The target is a DUF2490 domain-containing protein from Legionellaceae.

Target sequence: MIKFGWILLFFSACIVTAECATQHDMQSWLNVTAIGSFQRQDKIASRVKYWLEGQERFGDDSTRFTQTLLRPGIGYALTANTSLWLGYAWVHTGRPLAIRTFAENRIWQQLLWVKTSRYLTLTSRTRMEQRFLENNPKTAYRARQLIKLSLPLPAYIQLSLVSSDELFWHKNNFVGKNSQGFDQNRFFIGLGYKINSTVTTEVGYMNQYIRRFGVPNFLANILSINVFLYL

Starting minibinder sequence: DAKERFLNEARAFRREMDDADFDDEDARFDAAGFGIYAFLFVFLFYDPGEEGQELQLLSLEMVAAAAAGDKERYLRAFDRYLEVLSS

Structure prediction before any mutation:
Amino acid sequence: MIKFGWILLFFSACIVTAECATQHDMQSWLNVTAIGSFQRQDKIASRVKYWLEGQERFGDDSTRFTQTLLRPGIGYALTANTSLWLGYAWVHTGRPLAIRTFAENRIWQQLLWVKTSRYLTLTSRTRMEQRFLENNPKTAYRARQLIKLSLPLPAYIQLSLVSSDELFWHKNNFVGKNSQGFDQNRFFIGLGYKINSTVTTEVGYMNQYIRRFGVPNFLANILSINVFLYL
Amino acid sequence: DAKERFLNEARAFRREMDDADFDDEDARFDAAGFGIYAFLFVFLFYDPGEEGQELQLLSLEMVAAAAAGDKERYLRAFDRYLEVLSS
């Protein structure tokens, strides 16, 4: 039985663009995320962590601001590999995703697992979100799961091949009868570069597919530029 | 030369595996990671052909053996990989 073939077919199916009834866009996403610890010298306080994330996303063939995201959070290291997080996000969304601009507040809970060796870093991030959309009295309850793989390149060890997939699904009908279920998928592939022990960058291609109701589904081809600060 | 640096890394890691305990999850994770690293080397630096295909299959066999906790299977694939690569 070819288990790898089934996995590749799954990812291929998620990436393959639908032709009819799908709106296409080319976007640029900029992300800066800082993750650090409080009071490194205290054993208990050093387990308390902070998350500060800002994103700008440019849509309509990268000609306009489409989304702005600010995501602060606080976390606690349960083990060397596992941490639990609680946080807030503010998101502003406009064209081409929405004709009228709107804001959204989120409360999120996250279980983060990261295992690192010389030749492999594997990340599993489970996030639960409560989304409070402008002009919508119903809260949207969303789950999302990320798997991320970082593989150092032979002969160029400051460089890594980075790939990830994130699946989003809503647990309730917060608009209409059919908003529950699959929300979107994001596939990323790119290169990581460790500038120093504090700063890592990742640049690559992301495919974002968003299921929508009453309008065409949305597929974005994205140049994704990410800066991670480990403080 | 990239091939010589990789061969030196691979031989050093092969020697480390002599003492590896595949009942230990961390050892299996490191071994699987190196299998993927070896696959990437071939993917990046070898032309398509029978030798490159054999190296790719051997490195995937290393990953599968590490996942299964089968050290003997892992080392057979690794030794054959080094033999083909250094020929």

Every structure and binding outcome here comes from computational prediction, not measurement.

Q: What is the expected binding outcome of D30E/I36F in the starting binder?

A: Probably improved binding. On the binder's second helix, D30 only grazes target S117 and Y119, whereas the longer E30 lies against target R118 and forms a salt bridge with it. F36 keeps the contact I36 has with target L151, and binder E9 gains a hydrogen bond to target Y119. Either the charge pair or the larger hydrophobic side chain could help. This design becomes the baseline, on which further changes are made.

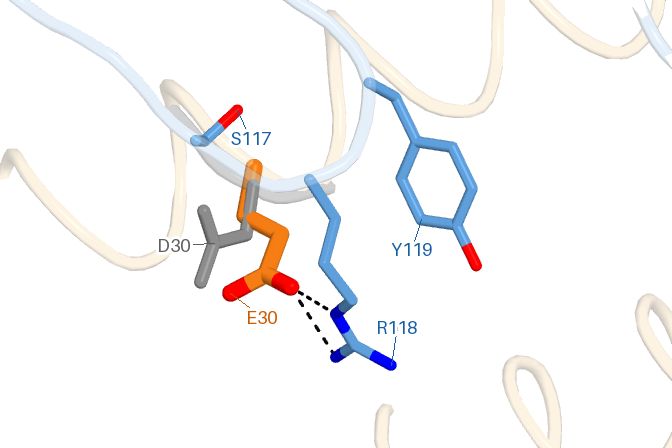
D30E beside target S117, R118 and Y119, with the old side chain gray, the new one orange and target residues blue. These views use one predicted model apiece and draw its polar contacts as dashes; a bond that most other predictions lack is treated as absent in the text.

Q: In brief, what is the predicted binding consequence of F45M?

A: Essentially none. Binder F45 rests against target A155 and Y156, while M45 makes no lasting contact. The ring's packing appears dispensable when the rest is intact. The baseline stays.

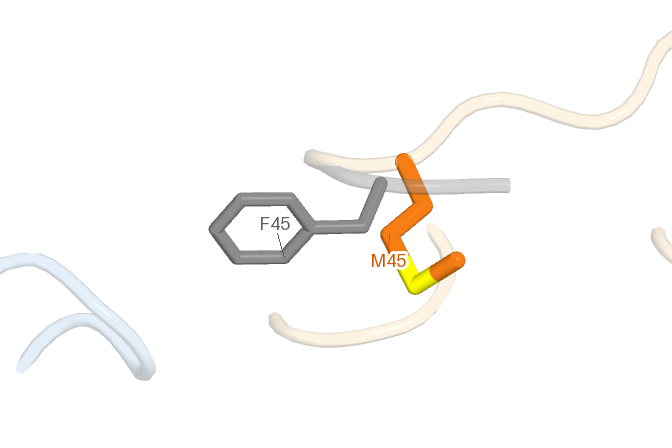
F45M, with the old binder laid onto the new pose.

Q: Is predicted binding preserved in the A32V/G52K/A67I variant?

A: Preserved and improved. Unlike A32, binder V32 brushes target L120, but positions 52 and 67 on the third helix have no steady contact before or after. Binder E9 loses its hydrogen bond to target Y119. These small differences do not clearly explain the gain. All three changes enter the baseline.

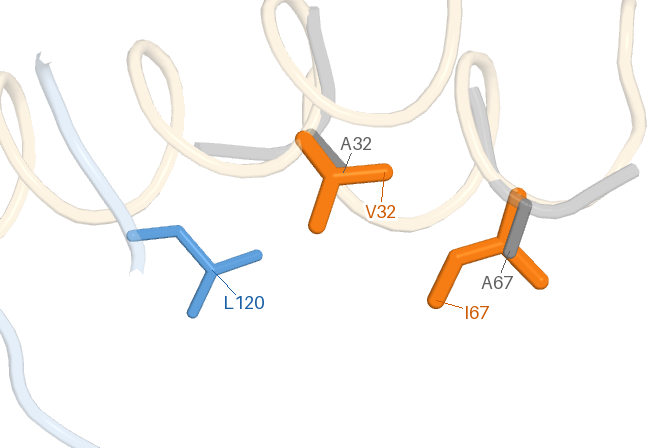
A32V and A67I, with target L120.

Q: With D26Y/F41L, would the binder be expected to hold the target more firmly?

A: No, far less firmly. Binder D26 forms a salt bridge with target K115; the uncharged Y26 instead leans on that lysine and hydrogen-bonds to target N81. L41 still meets target P154, as F41 does, and binder E9 regains its hydrogen bond. Losing the charge pair or the phenyl ring could be costly, but neither is tested alone. Both changes are dropped.

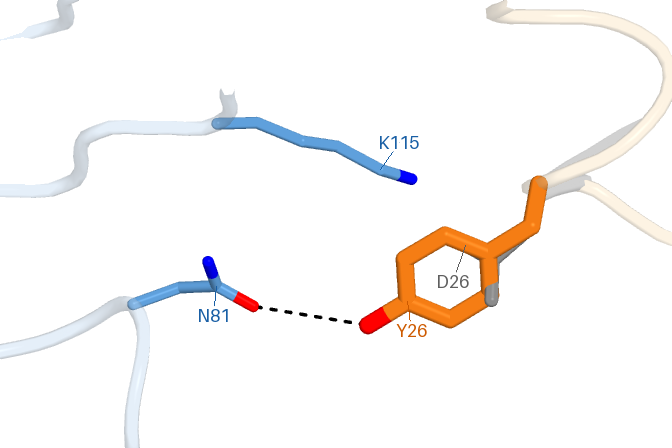
D26Y with target N81 and K115, the old binder overlaid on the new pose.

Q: What's the modelled binding outcome of Y37M?

A: A reduction. Binder Y37 spans target Y119, P152 and P154, and methionine misses P152. Binder L40 also loses target L151, and binder F45 loses target A155. New hydrogen bonds from binder R5 to target Y156 and the A155 backbone apparently fail to compensate. A broad ring probably fits these prolines better than a flexible chain, and Y37 stays.

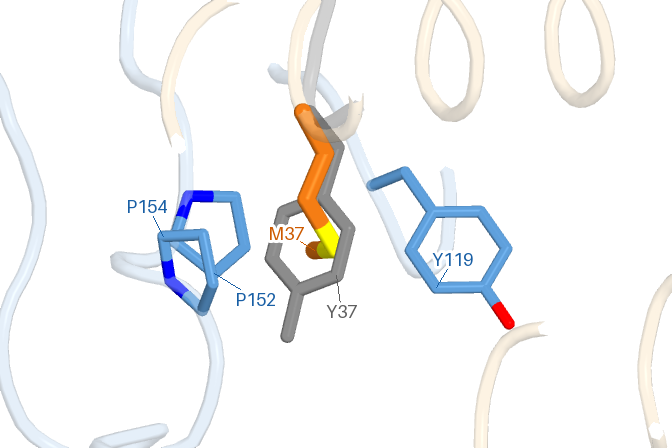
Y37M with target Y119, P152 and P154, the old binder overlaid on the new pose.

Q: What is the expected binding outcome of R5D/E30D/F43P?

A: Probably unchanged binding. Binder D30 keeps the salt bridge to target R118, trading E30's packing against target S117 and Y119 for a hydrogen bond to S117. Positions 5 and 43 have no steady contact in either form. Elsewhere, binder E9 bonds to target Y119 and binder L44 reaches target Y156, while binder L40 loses target P154. These shifts may cancel out, and the baseline stands.

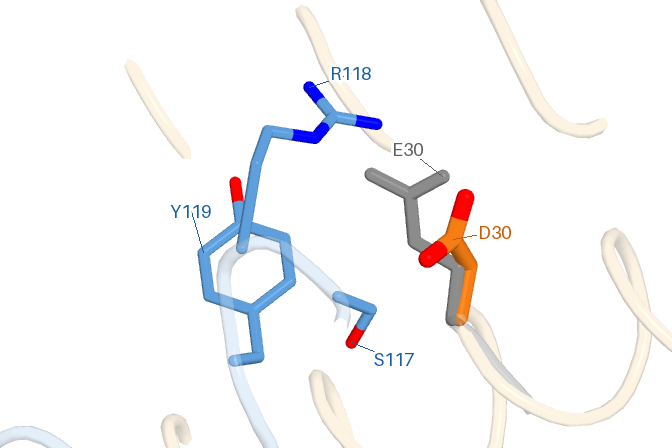
E30D with target S117, R118 and Y119.

Q: In brief, what is the predicted binding consequence of Y37M/F41L/F45Q?

A: A steep decline. Three aromatic rings leave the binder's second helix. M37 misses target P152, L41 lets go of target P154, and Q45 reaches neither target A155 nor Y156. Binder L40 loses P154 too. The drop exceeds that of Y37M alone, suggesting that the rings jointly cover this hydrophobic stretch. Nothing is carried forward.

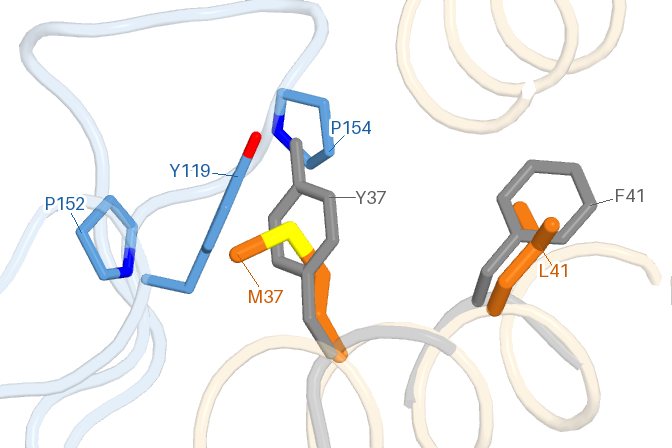
Y37M and F41L with target Y119, P152 and P154, the old binder overlaid on the new pose.

Q: Is predicted binding preserved in the L40F variant?

A: No, it's reduced. Binder L40 touches target L151 and P154, whereas F40 keeps L151 but exchanges P154 for L161. Both side chains are hydrophobic, so shape is the likely issue, with leucine fitting better beside the proline. The baseline keeps L40.

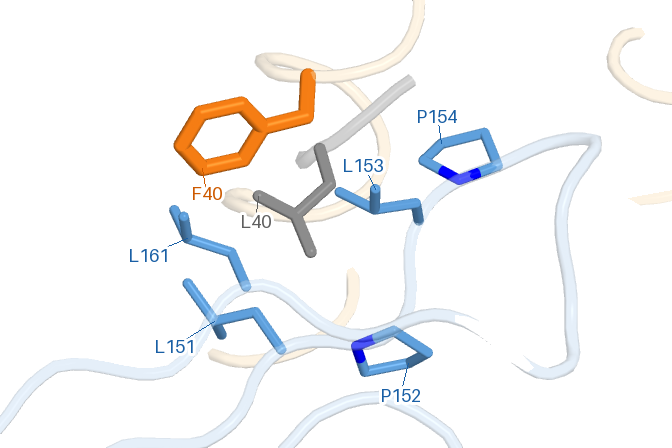
L40F with target L151, P152, L153, P154 and L161.

Q: With G33L, would the binder be expected to hold the target more firmly?

A: No, far less firmly. Binder G33 lies in light contact with target Y119 and L120. With leucine there, the complex cannot be modelled reliably, so its contacts are unknown. Glycine's lack of a side chain probably lets the second helix approach closely, and leucine may obstruct that. G33 stays.

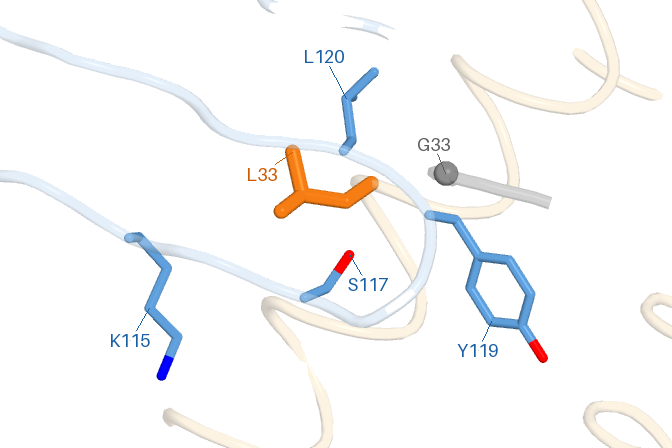
G33L with target K115, S117, Y119 and L120.

Q: What's the modelled binding outcome of L44H?

A: No meaningful shift. Binder L44 sits against target L153, while the more polar H44 only skims target A155, and binder E9 picks up its hydrogen bond to target Y119. The leucine's contact seems nonessential. The baseline is unchanged.

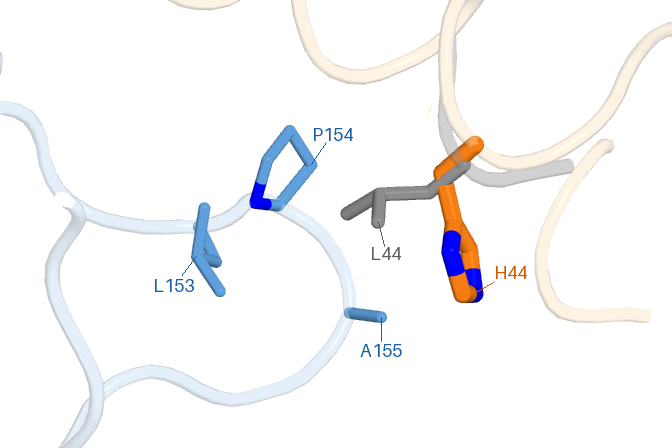
L44H with target L153, P154 and A155.

Q: What is the expected binding outcome of E16P?

A: Probably unchanged binding. Proline in the binder's first helix removes E16's salt bridge to target R118. That arginine also loses its bridge to binder E30 and its packing with binder F13, and binder Y37 slips off target P152. The contacts do not explain this tolerance, though it cautions against treating the R118 bridges as essential. The change is not kept.

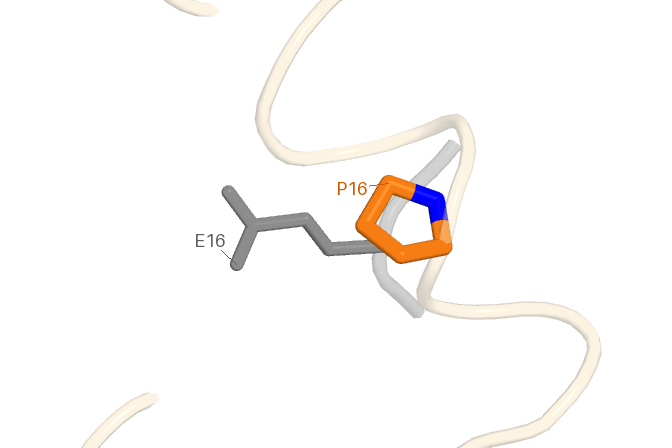
E16P, with the old binder laid onto the new pose.

Q: In brief, what is the predicted binding consequence of A27V?

A: Improvement. Neither alanine nor valine at this spot on the binder's second helix consistently touches the target, so the contacts offer no explanation. An indirect effect on the helix is possible. V27 joins the baseline.

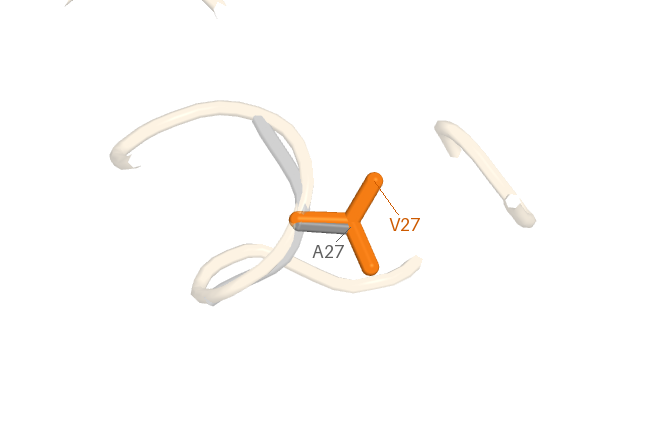
A27V, with the old binder laid onto the new pose.

Q: Is predicted binding preserved in the D1G/A2P variant?

A: No, it's reduced. Binder position 1 has no stable contact either way, and P2 grazes target A155 just as A2 does. The changes remove a negative charge and alter backbone flexibility where the first helix begins, but the contacts reveal no cause for the loss. Both are discarded.

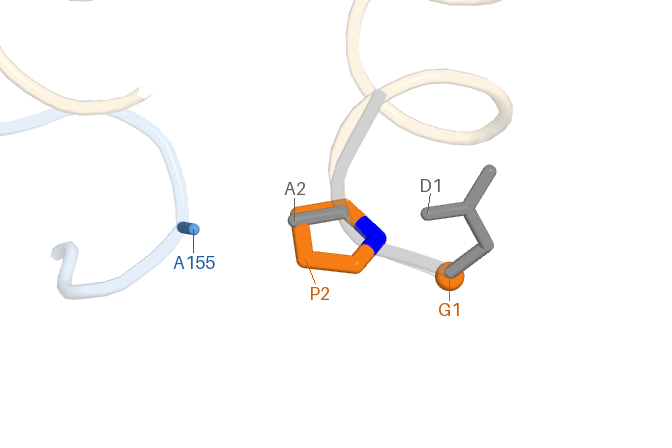
D1G and A2P, with target A155.

Q: With Y46I, would the binder be expected to hold the target more firmly?

A: No, about as firmly as before. Position 46 lies in a binder loop, where neither side chain engages the target steadily, which probably makes the ring expendable. The baseline stays.

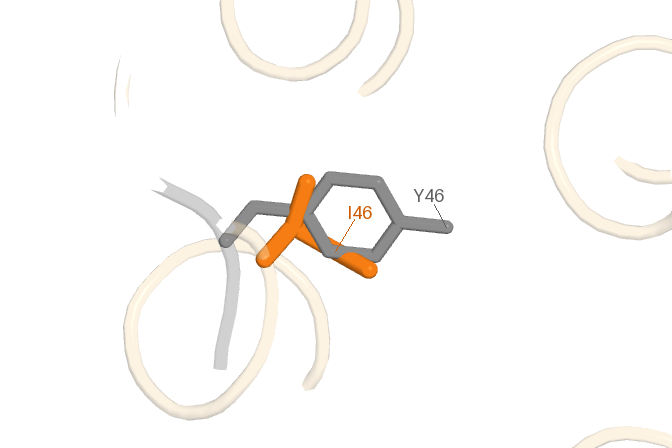
Y46I in close-up.

Q: What's the modelled binding outcome of E9A/E30D/L44F?

A: A large reduction. Binder A9 lacks E9's light touch on target Y119. D30 keeps the bridge to target R118 and hydrogen-bonds to target S117, but gives up packing on S117 and Y119. F44 loses the leucine's contacts with target L153 and Y156. Binder Y37 also loses target P152, while binder F45 gains target P154. E30D and a different change at 44 are tolerated in earlier steps, so E9A, the bulky F44 or the combination may be responsible. None is kept.

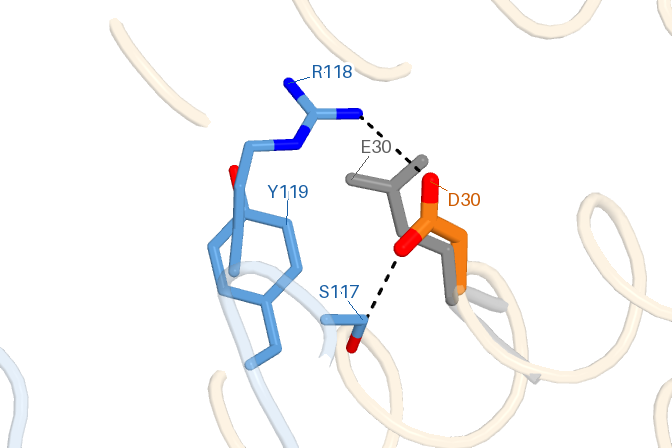
E30D beside target S117, R118 and Y119.

Q: What is the expected binding outcome of F45H/Y46I?

A: Probably unchanged binding. Binder H45 retains target Y156 but not A155, position 46 still has no steady contact, and binder V32 loses its packing against target L120. As with F45M, position 45 appears forgiving. The baseline stands.

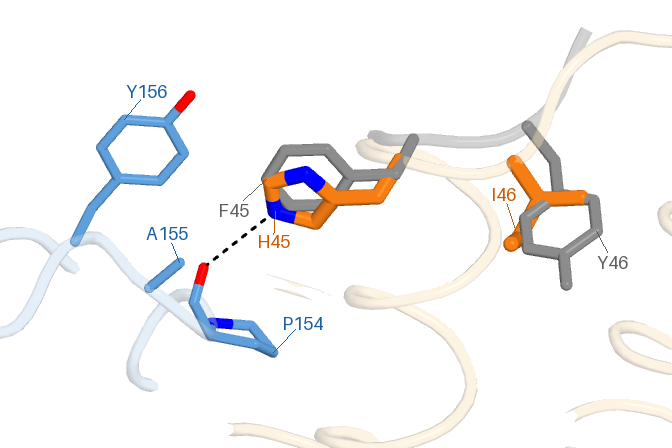
F45H and Y46I, with target P154, A155 and Y156.

The best design overall is the baseline reached at the A27V step, carrying A27V/D30E/A32V/I36F/G52K/A67I. It is predicted to bind far better than the start, and its interface is modelled with confidence.

Final sequence: DAKERFLNEARAFRREMDDADFDDEDVRFEAVGFGFYAFLFVFLFYDPGEEKQELQLLSLEMVAAAIAGDKERYLRAFDRYLEVLSS

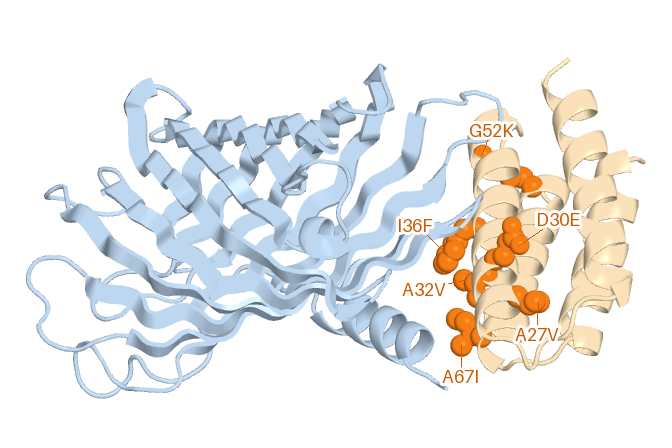
The whole final complex, with the target pale blue, the binder pale orange and side chains that differ from the start as orange spheres.

The predictions favor a binder that lays a largely hydrophobic helix across two target stretches, K115 to L122 and L151 to Y156. Binder F29, V32 and F34 cover the first, helped by F13 from the neighboring helix. Binder F36, Y37, L40, F41, L44 and F45 cover the second. The clearest preferences at the interface, each tested against one alternative, are glycine at 33, an aromatic ring at 37 and leucine at 40. Valine at 27 is also favored, despite having no steady contact.

Acidic side chains complement the target's positive charges, with binder D26 pairing with target K115, and binder E16 and E30 with target R118. The R118 bridges can be lost without evident predicted cost, and binder positions 44 to 46 accept some variation.

The predictions argue against bulk at binder position 33, methionine at 37, phenylalanine at 40 and stripping several rings from the helix at once. They also disfavor D26Y/F41L, E9A/E30D/L44F and D1G/A2P as combinations, without singling out any one change.